Antibody variants against a DUF3303 domain-containing protein

The target is a DUF3303 domain-containing protein from a Marinimicrobia bacterium: MLFHITHTHSYQTCHGHDEAKKAKMVQAMESVDELGIKLIGMYVDPPGHKFYILMEADTMEQIVGFFDPLLELGDADVHPVMDFQAALAVLKKH

The starting antibody Fv, numbered sequentially along each chain: VH: QVQLQQSGPRLVRPSQTLSLTCAISGDSVTKRAYAWSWIRQSPSRGLEWLGRTFYLTRWHNDYAVSVKSRITVNPDTSRNQFTLQLNSVTPEDTALYYCARLKLSRSHFDIWGQGTLVTVSS VL: QSALTQPASVSGSPGQSITISCTGTSSDPLWYDYLSWYQQHPDKAPKVLLYEANKRPSGVSSRFSGSKSGNTASLTISGLQAEDQADYHCSSKTSDNTFVFGGGTKLTVL

Folding the sequences together gives this model.
């Protein structure tokens, strides 16, 4: 399943010079394989204090395991999404 | 380093339950990166995926539609192994059975057991 | 009745390149991220050659390469060697988190 995630952090947790928080985000990125997750892309909007993340996993529980150590850094909005061509195939069946 | 060692009977009578065991060494059956799978091979059907089990916060199972009504794949954490149970077997279940480790993030079977030939006949 | 279609056999001479095809169905199309290839020598378990259509695990020769175009995948073996004589299987994960295999292709090295 394909998941689109928006991770938003607050000004209180967003510190451009906080090396410990940067390291925690990098560590989370490096741990996806151990959680059975494929990281497709991770993009940052620094003015908006957001990460835009696209992941493949078989279950929501894998996604929850990824964000659990990041809860202190901000909130995650998780949406199951479809490849556009796959969605077109399903719509033709209806 | 990681090895899958299969055991179980080679002859099973029709209508009985086929049971096979796959012991894991060098890794844990509860490791979240992996699923533990059964695949069989016959001349008429080639390789056929049967099902898997994997642990997250609880055990998950997925089964092939063709066997879903007859199959159970069970983990055994105390012995670090997993089993195949296939109920109500017929001669069409005669095959070479493999256990295999699936790498969940990359969707491929990277370690295979040695195979167990199971004959279903009276 | 495999869900994925492969030729039953292919052959080639040492040093040549050969290609083995694998075609999905309309209900189970091939996805790049879910496609893998396995080599199986006689009386041995399969061994993964490629995953995610074209990625080689550690220890797999660069003579093995893969591609996908539409609903057809290809395994290419360059510099064919006698030890490449084996069965080759494609596999894909389906939309319901199950797996399917092709019927297999017997490669003969002449």

All structures and binding outcomes here are computed predictions, not measurements.

Q: Is the variant with VH F54W, VL D33P and VL Y34L worse at binding the target than the starting design?

A: No, it is predicted to be better, and it becomes the incumbent, the design to build on. In CDR-H2, VH Phe54 touches only target Thr59, while the larger tryptophan also reaches Asp58 and Gln62. In CDR-L1, VL Pro33 gives up a salt bridge to target Lys38 but removes a negative charge near target Glu56, which VL Leu34 still touches. The broader ring plausibly helps, though its effect is not isolated.

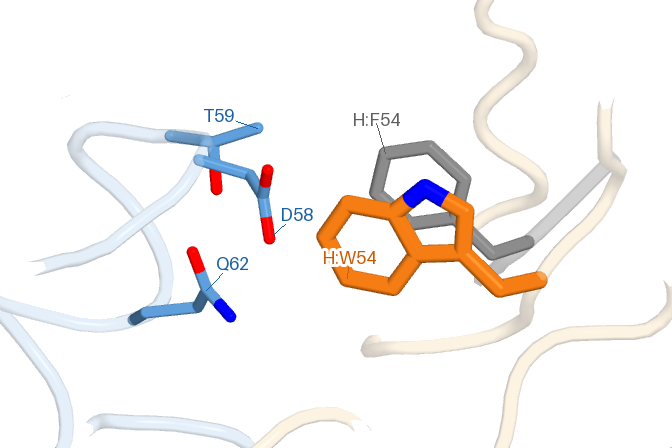
VH F54W, with the old side chain gray, the new one orange, and target Asp58, Thr59 and Gln62 blue. Only one of the repeated predictions is pictured each time, with dashes for its possible hydrogen bonds; only those that persist from model to model count as bonds in the text.

Q: If you try VH R32Y and VH W54K, what outcome do you anticipate?

A: A large decline in predicted binding. In the incumbent, VH Arg32 of CDR-H1 pairs with target Glu34, and VH Trp54 covers target Asp58, Thr59 and Gln62. The variant cannot be placed reliably, so blaming the lost charge or the lost ring is an inference.

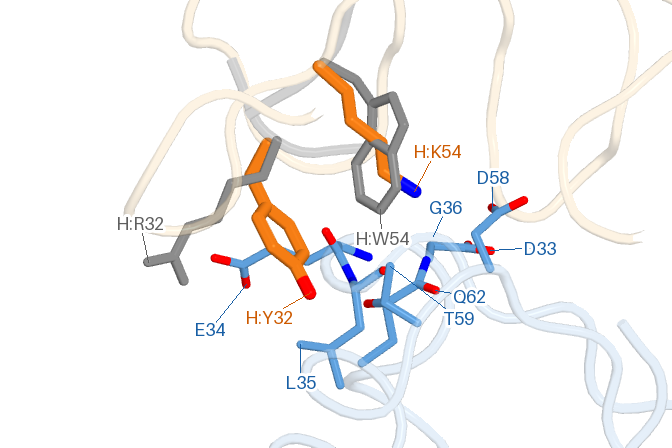
VH W54K and R32Y laid onto the incumbent's pose, near target Glu34, Leu35, Asp58 and Thr59.

Q: Should you prioritize VH S105M, VH R106N and VL W31D when choosing binders to make?

A: There is no particular reason to; predicted binding is about the same, and the incumbent stays. In CDR-H3, VH Met105 trades serine's hydrogen bond to target Asp33 for wider packing over Val32, Asp33, Gly36 and Ile37. VH Asn106 removes a positive charge near target Lys38, while VL Asp31 puts a negative one beside target Asp83. These gains and losses may cancel.

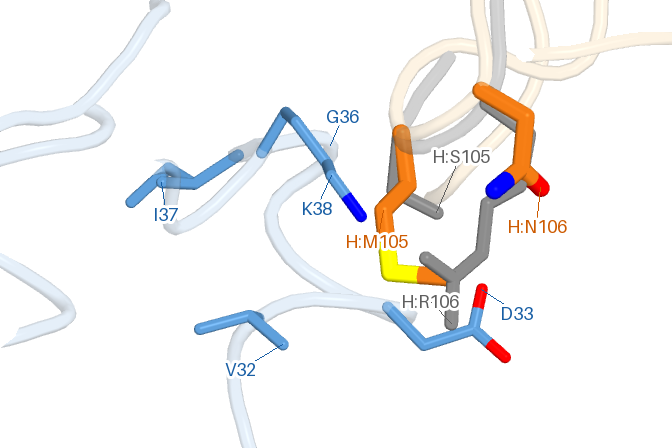
VH S105M and R106N with target Val32, Asp33, Gly36, Ile37 and Lys38.

Q: Do VH R52H, VH R58K and VL S26L together tend to improve or spoil binding?

A: They are predicted to spoil it badly. The incumbent's VH Arg52 and Arg58 form salt bridges with target Asp58 and Glu61 respectively, while VL Ser26 only grazes target Ala89. No dependable pose emerges, but histidine, shorter and mostly neutral, is probably a poor substitute for arginine beside an acid.

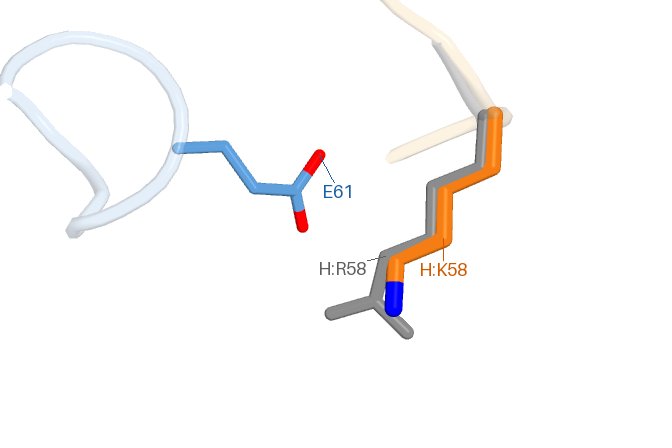
VH R58K laid onto the incumbent's pose, beside target Glu61.

Q: Could VH R32K, VL P29A and VL P33I give the binder a tighter hold?

A: No, the predicted hold is far looser. Beforehand, VH Arg32 pairs with target Glu34, VL Pro29 rests on target Ala86, and VL Pro33 brushes target Lys38. Replacing two rigid prolines could reshape CDR-L1, but the variant's placement is too uncertain to tell.

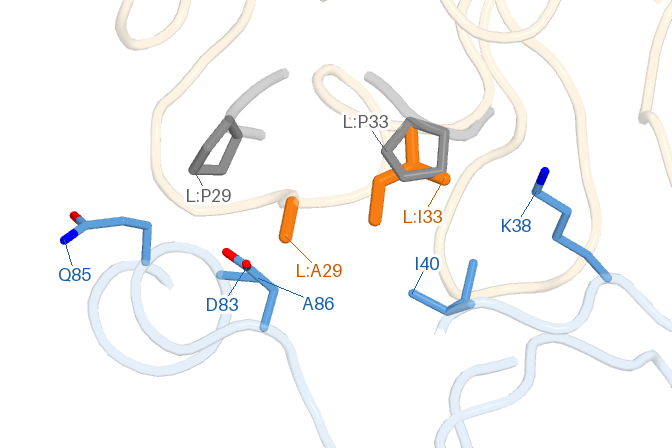
VL P33I and P29A laid onto the incumbent's pose, near target Lys38, Gln85 and Ala86.

Q: Is the variant with VH L56I, VL L30R and VL L34Y worth pursuing?

A: Yes, it is predicted to bind better and becomes the incumbent. VL Tyr34 adds a hydrogen bond to target Glu56 that leucine's side chain cannot make. VL Arg30 reaches target Ala86, where the leucine has no steady partner, and VH Ile56 keeps the contacts with target Glu61 and Gln62. The pose also shifts: VH Arg32 now lies against target Leu35 instead of Glu34, and VH Asp62 no longer sits near the like-charged target Asp58. Any of these may contribute.

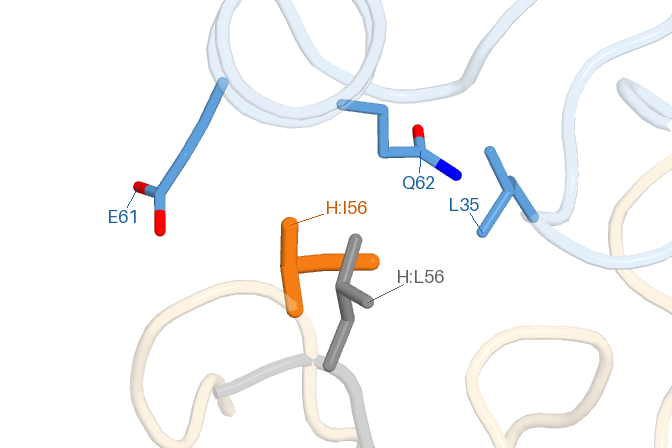
VH L56I with target Leu35, Glu61 and Gln62.

Q: Is the variant with VH R52N, VH T57N and VL Y34F worse at binding than the incumbent?

A: Yes, it is predicted to be far worse. All three positions make polar contacts with target acids: VH Arg52 with Asp58, VH Thr57 with Glu61, and VL Tyr34 with Glu56. The new contacts are unresolved, but asparagine lacks arginine's charge and phenylalanine lacks tyrosine's hydroxyl, either of which could matter.

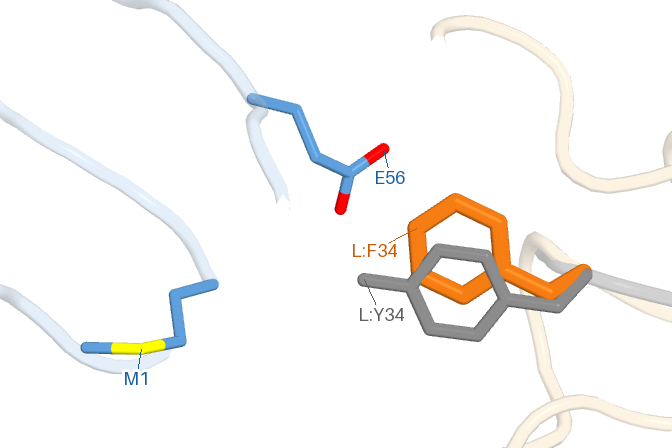
VL Y34F laid onto the incumbent's pose, with target Met1 and Glu56.

Q: What would you anticipate from VH R32N, VH R58I and VL D28L?

A: A decline in predicted binding. VH Asn32 only skims target Leu35, on which the arginine rests. VH Ile58 still touches target Glu61 but cannot form the salt bridge, and the hydrogen bonds from VH Thr57 and His60 to that glutamate also vanish. VL Leu28 loses only a faint contact with target Ala86. A few contacts appear elsewhere, apparently without making up for the losses.

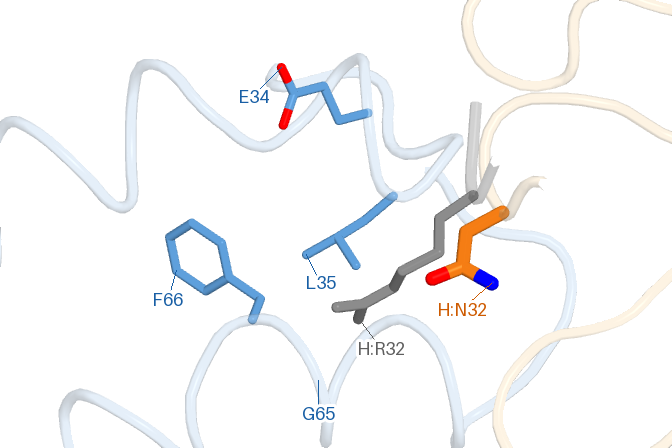
VH R32N with target Glu34, Leu35, Gly65 and Phe66.

Q: Should VH L104D with VL Y34R be a priority?

A: No, deprioritize it; predicted binding falls steeply. VH Leu104 lies against target Gly36, and VL Tyr34 hydrogen-bonds to target Glu56. An aspartate may be costly to bury among the target's nearby acids, and arginine may not fit where the ring does. There is no trustworthy pose to check either idea.

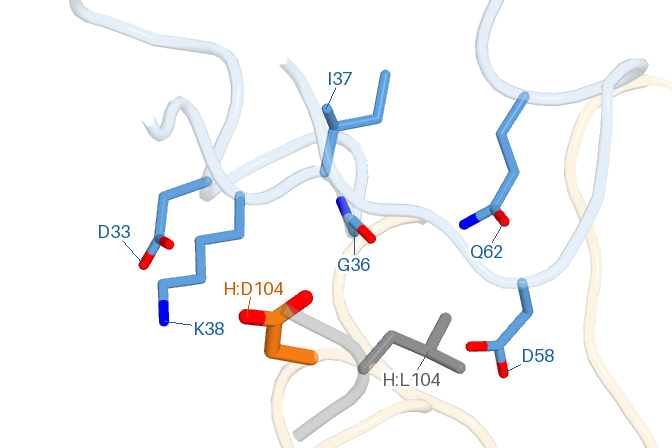
VH L104D laid onto the incumbent's pose, near target Asp33, Gly36 and Asp58.

Q: Does combining VH T57S and VL E52L tend to improve or spoil binding?

A: It spoils predicted binding severely. VH Thr57 hydrogen-bonds to target Glu61, and VL Glu52 in CDR-L2 forms a salt bridge with target Lys38. Serine keeps a hydroxyl whereas leucine abandons the charge, making the lost bridge the likelier cause, though the variant has no settled position.

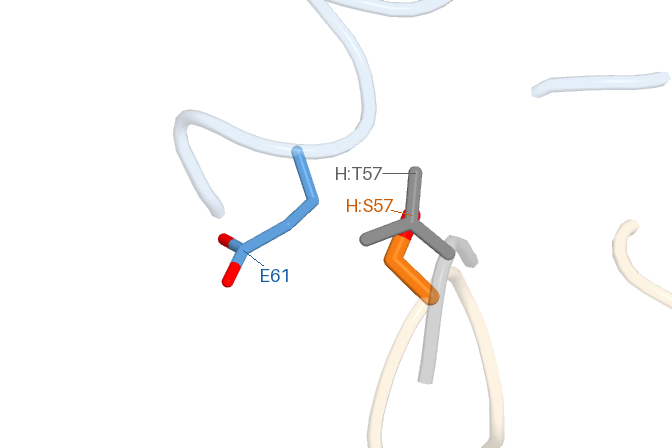
VH T57S with target Glu61.

Q: Could VH I56V and VL P33D tighten the hold on the target?

A: Yes, the modelled hold is tighter, and this variant becomes the incumbent. The smaller VH Val56 still touches target Glu61 and Gln62, and VL Asp33, like the proline, has no steady partner, so the mutated residues' contacts do not explain the gain. The effect may be indirect: VL Arg30 leaves target Ala86, settles against Leu2 and forms a salt bridge with Glu56.

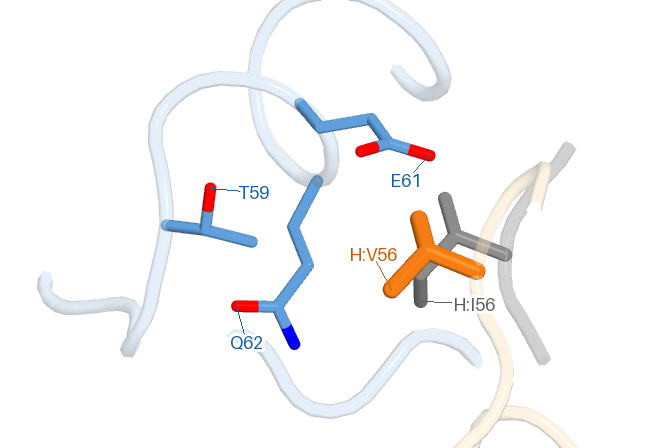
VH I56V with target Thr59, Glu61 and Gln62.

Q: Is the variant with VH R32K, VH R106Y and VL R30L worth pursuing?

A: No, it is predicted to bind worse. VH Lys32 keeps the contact with target Leu35, but neither other new residue engages steadily. VH Tyr106 forfeits a salt bridge to target Asp33, although it removes a like charge near Lys38. VL Leu30 loses the bridge to target Glu56 and the packing against Leu2 and Asp83. The missing charge pairs probably account for the decline.

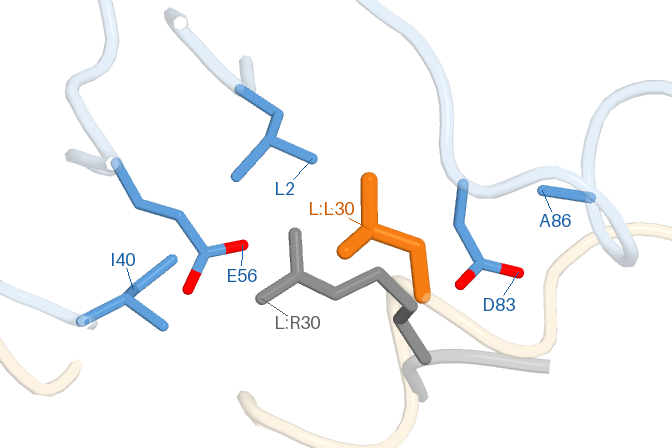
VL R30L with target Leu2, Glu56, Asp83 and Ala86.

Q: Does the variant with VH T57S, VH R106Y and VL P29V bind worse than the incumbent?

A: Yes, it is predicted to be worse. VL Val29 preserves proline's contacts with target Gln85 and Ala86. VH Ser57, however, hardly reaches target Glu61, and the hydrogen bonds to it from VH positions 57, 58 and 60 are gone. Threonine's methyl group may help hold that arrangement. VH Tyr106 also exchanges the bridge to target Asp33 for contact with Lys38, so this round has two plausible causes.

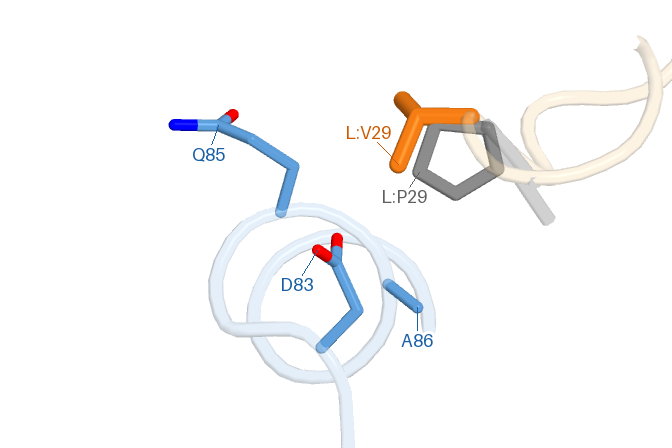
VL P29V with target Asp83, Gln85 and Ala86.

Q: If you try VH S105W and VL E52Q, what do you expect?

A: A large decline in computed binding. The small VH Ser105 sits against target Asp33, Gly36, Ile37 and Lys38. Flexible methionine is tolerated there in an earlier round, but a rigid tryptophan may not fit. VL Gln52 also lacks the charge that pairs with target Lys38. With no reliable pose, both explanations remain tentative.

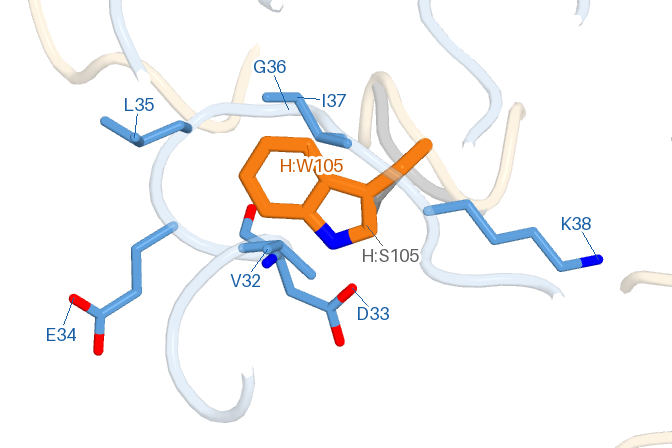
VH S105W laid onto the incumbent's pose, beside target Val32 through Lys38.

Q: Should you prioritize VH S105N, VL Y34L and VL N97D?

A: No, predicted binding falls sharply. The variant's contacts cannot be assigned, but it enlarges VH Ser105 and removes the VL Tyr34 hydroxyl used at target Glu56. It also turns VL Asn97 of CDR-L3, which hydrogen-bonds to the backbone of target Asp58, into an acid beside an acid. Since an earlier incumbent carries VL Leu34, that repulsion is a more plausible cause than the leucine alone.

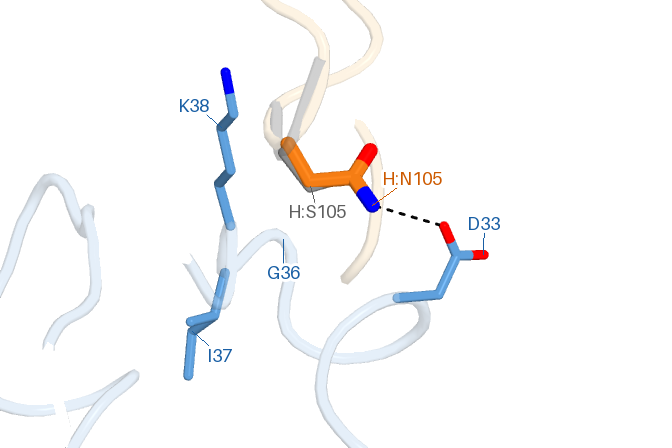
VH S105N with target Asp33, Gly36, Ile37 and Lys38.

Q: Do VH R32Y, VH V56K and VH T57H tend to improve or spoil binding?

A: They are expected to spoil it greatly. VH Arg32 rests on target Leu35, while VH Val56 and Thr57 fit closely around target Glu61. Lysine might seem suited to that acid, but larger side chains could disrupt the hydrogen bonds there. No convincing pose is available to separate this from the effect of the tyrosine.

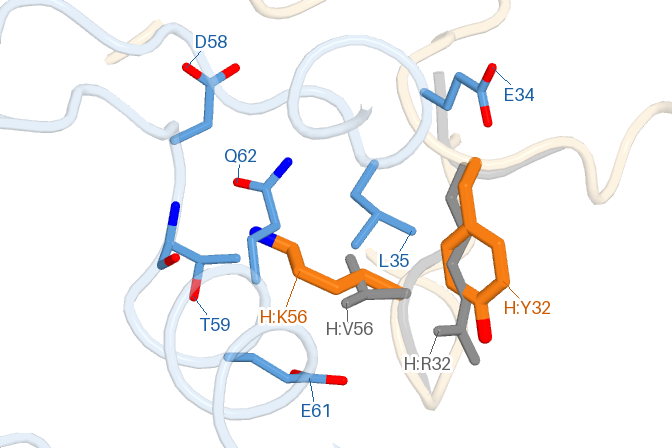
VH V56K and R32Y laid onto the incumbent's pose, near target Glu34, Leu35, Glu61 and Gln62.

The best design is the incumbent from round eleven. It differs from the start by VH F54W, VH L56V and VL L30R, since VL Asp33 and Tyr34 are back in place. It is predicted to bind far better than the start, with moderate confidence in the modelled interface.

Its sequence: VH: QVQLQQSGPRLVRPSQTLSLTCAISGDSVTKRAYAWSWIRQSPSRGLEWLGRTWYVTRWHNDYAVSVKSRITVNPDTSRNQFTLQLNSVTPEDTALYYCARLKLSRSHFDIWGQGTLVTVSS VL: QSALTQPASVSGSPGQSITISCTGTSSDPRWYDYLSWYQQHPDKAPKVLLYEANKRPSGVSSRFSGSKSGNTASLTISGLQAEDQADYHCSSKTSDNTFVFGGGTKLTVL

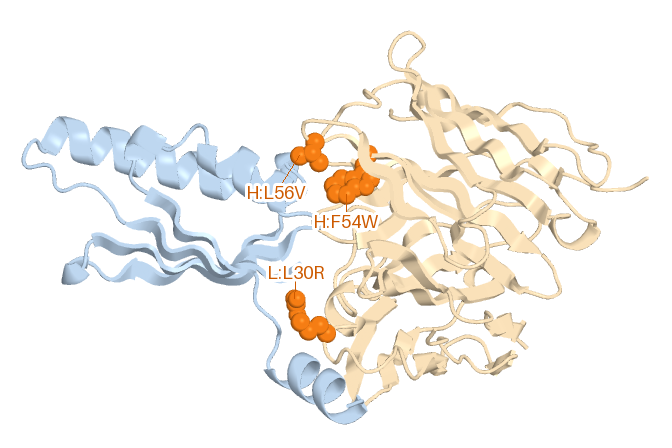
The final complex, with the target pale blue, the binder pale orange, and side chains that differ from the start as orange spheres.

The predictions favor a binder that meets this target's acids with positive charges and hydrogen bonds. Target Asp58 takes VH Arg52, VL Lys93 and the neutral VL Asn97. Target Glu61 takes VH Thr57, Arg58 and His60. Target Glu56 takes VL Arg30 and Tyr34, and target Asp33 takes VH Arg106. Target Lys38 calls for the opposite charge, supplied by VL Glu52.

For packing, the predictions favor a broad aromatic ring at VH 54, a compact aliphatic side chain at VH 56, and VH Arg32, Leu104 and Ser105 along the target stretch from Asp33 to Lys38. Although every mutation is judged in combination, the results argue against removing the final design's salt bridges, replacing VH Thr57, putting a bulky ring at VH 105, or introducing acids at VH 104 and VL 97.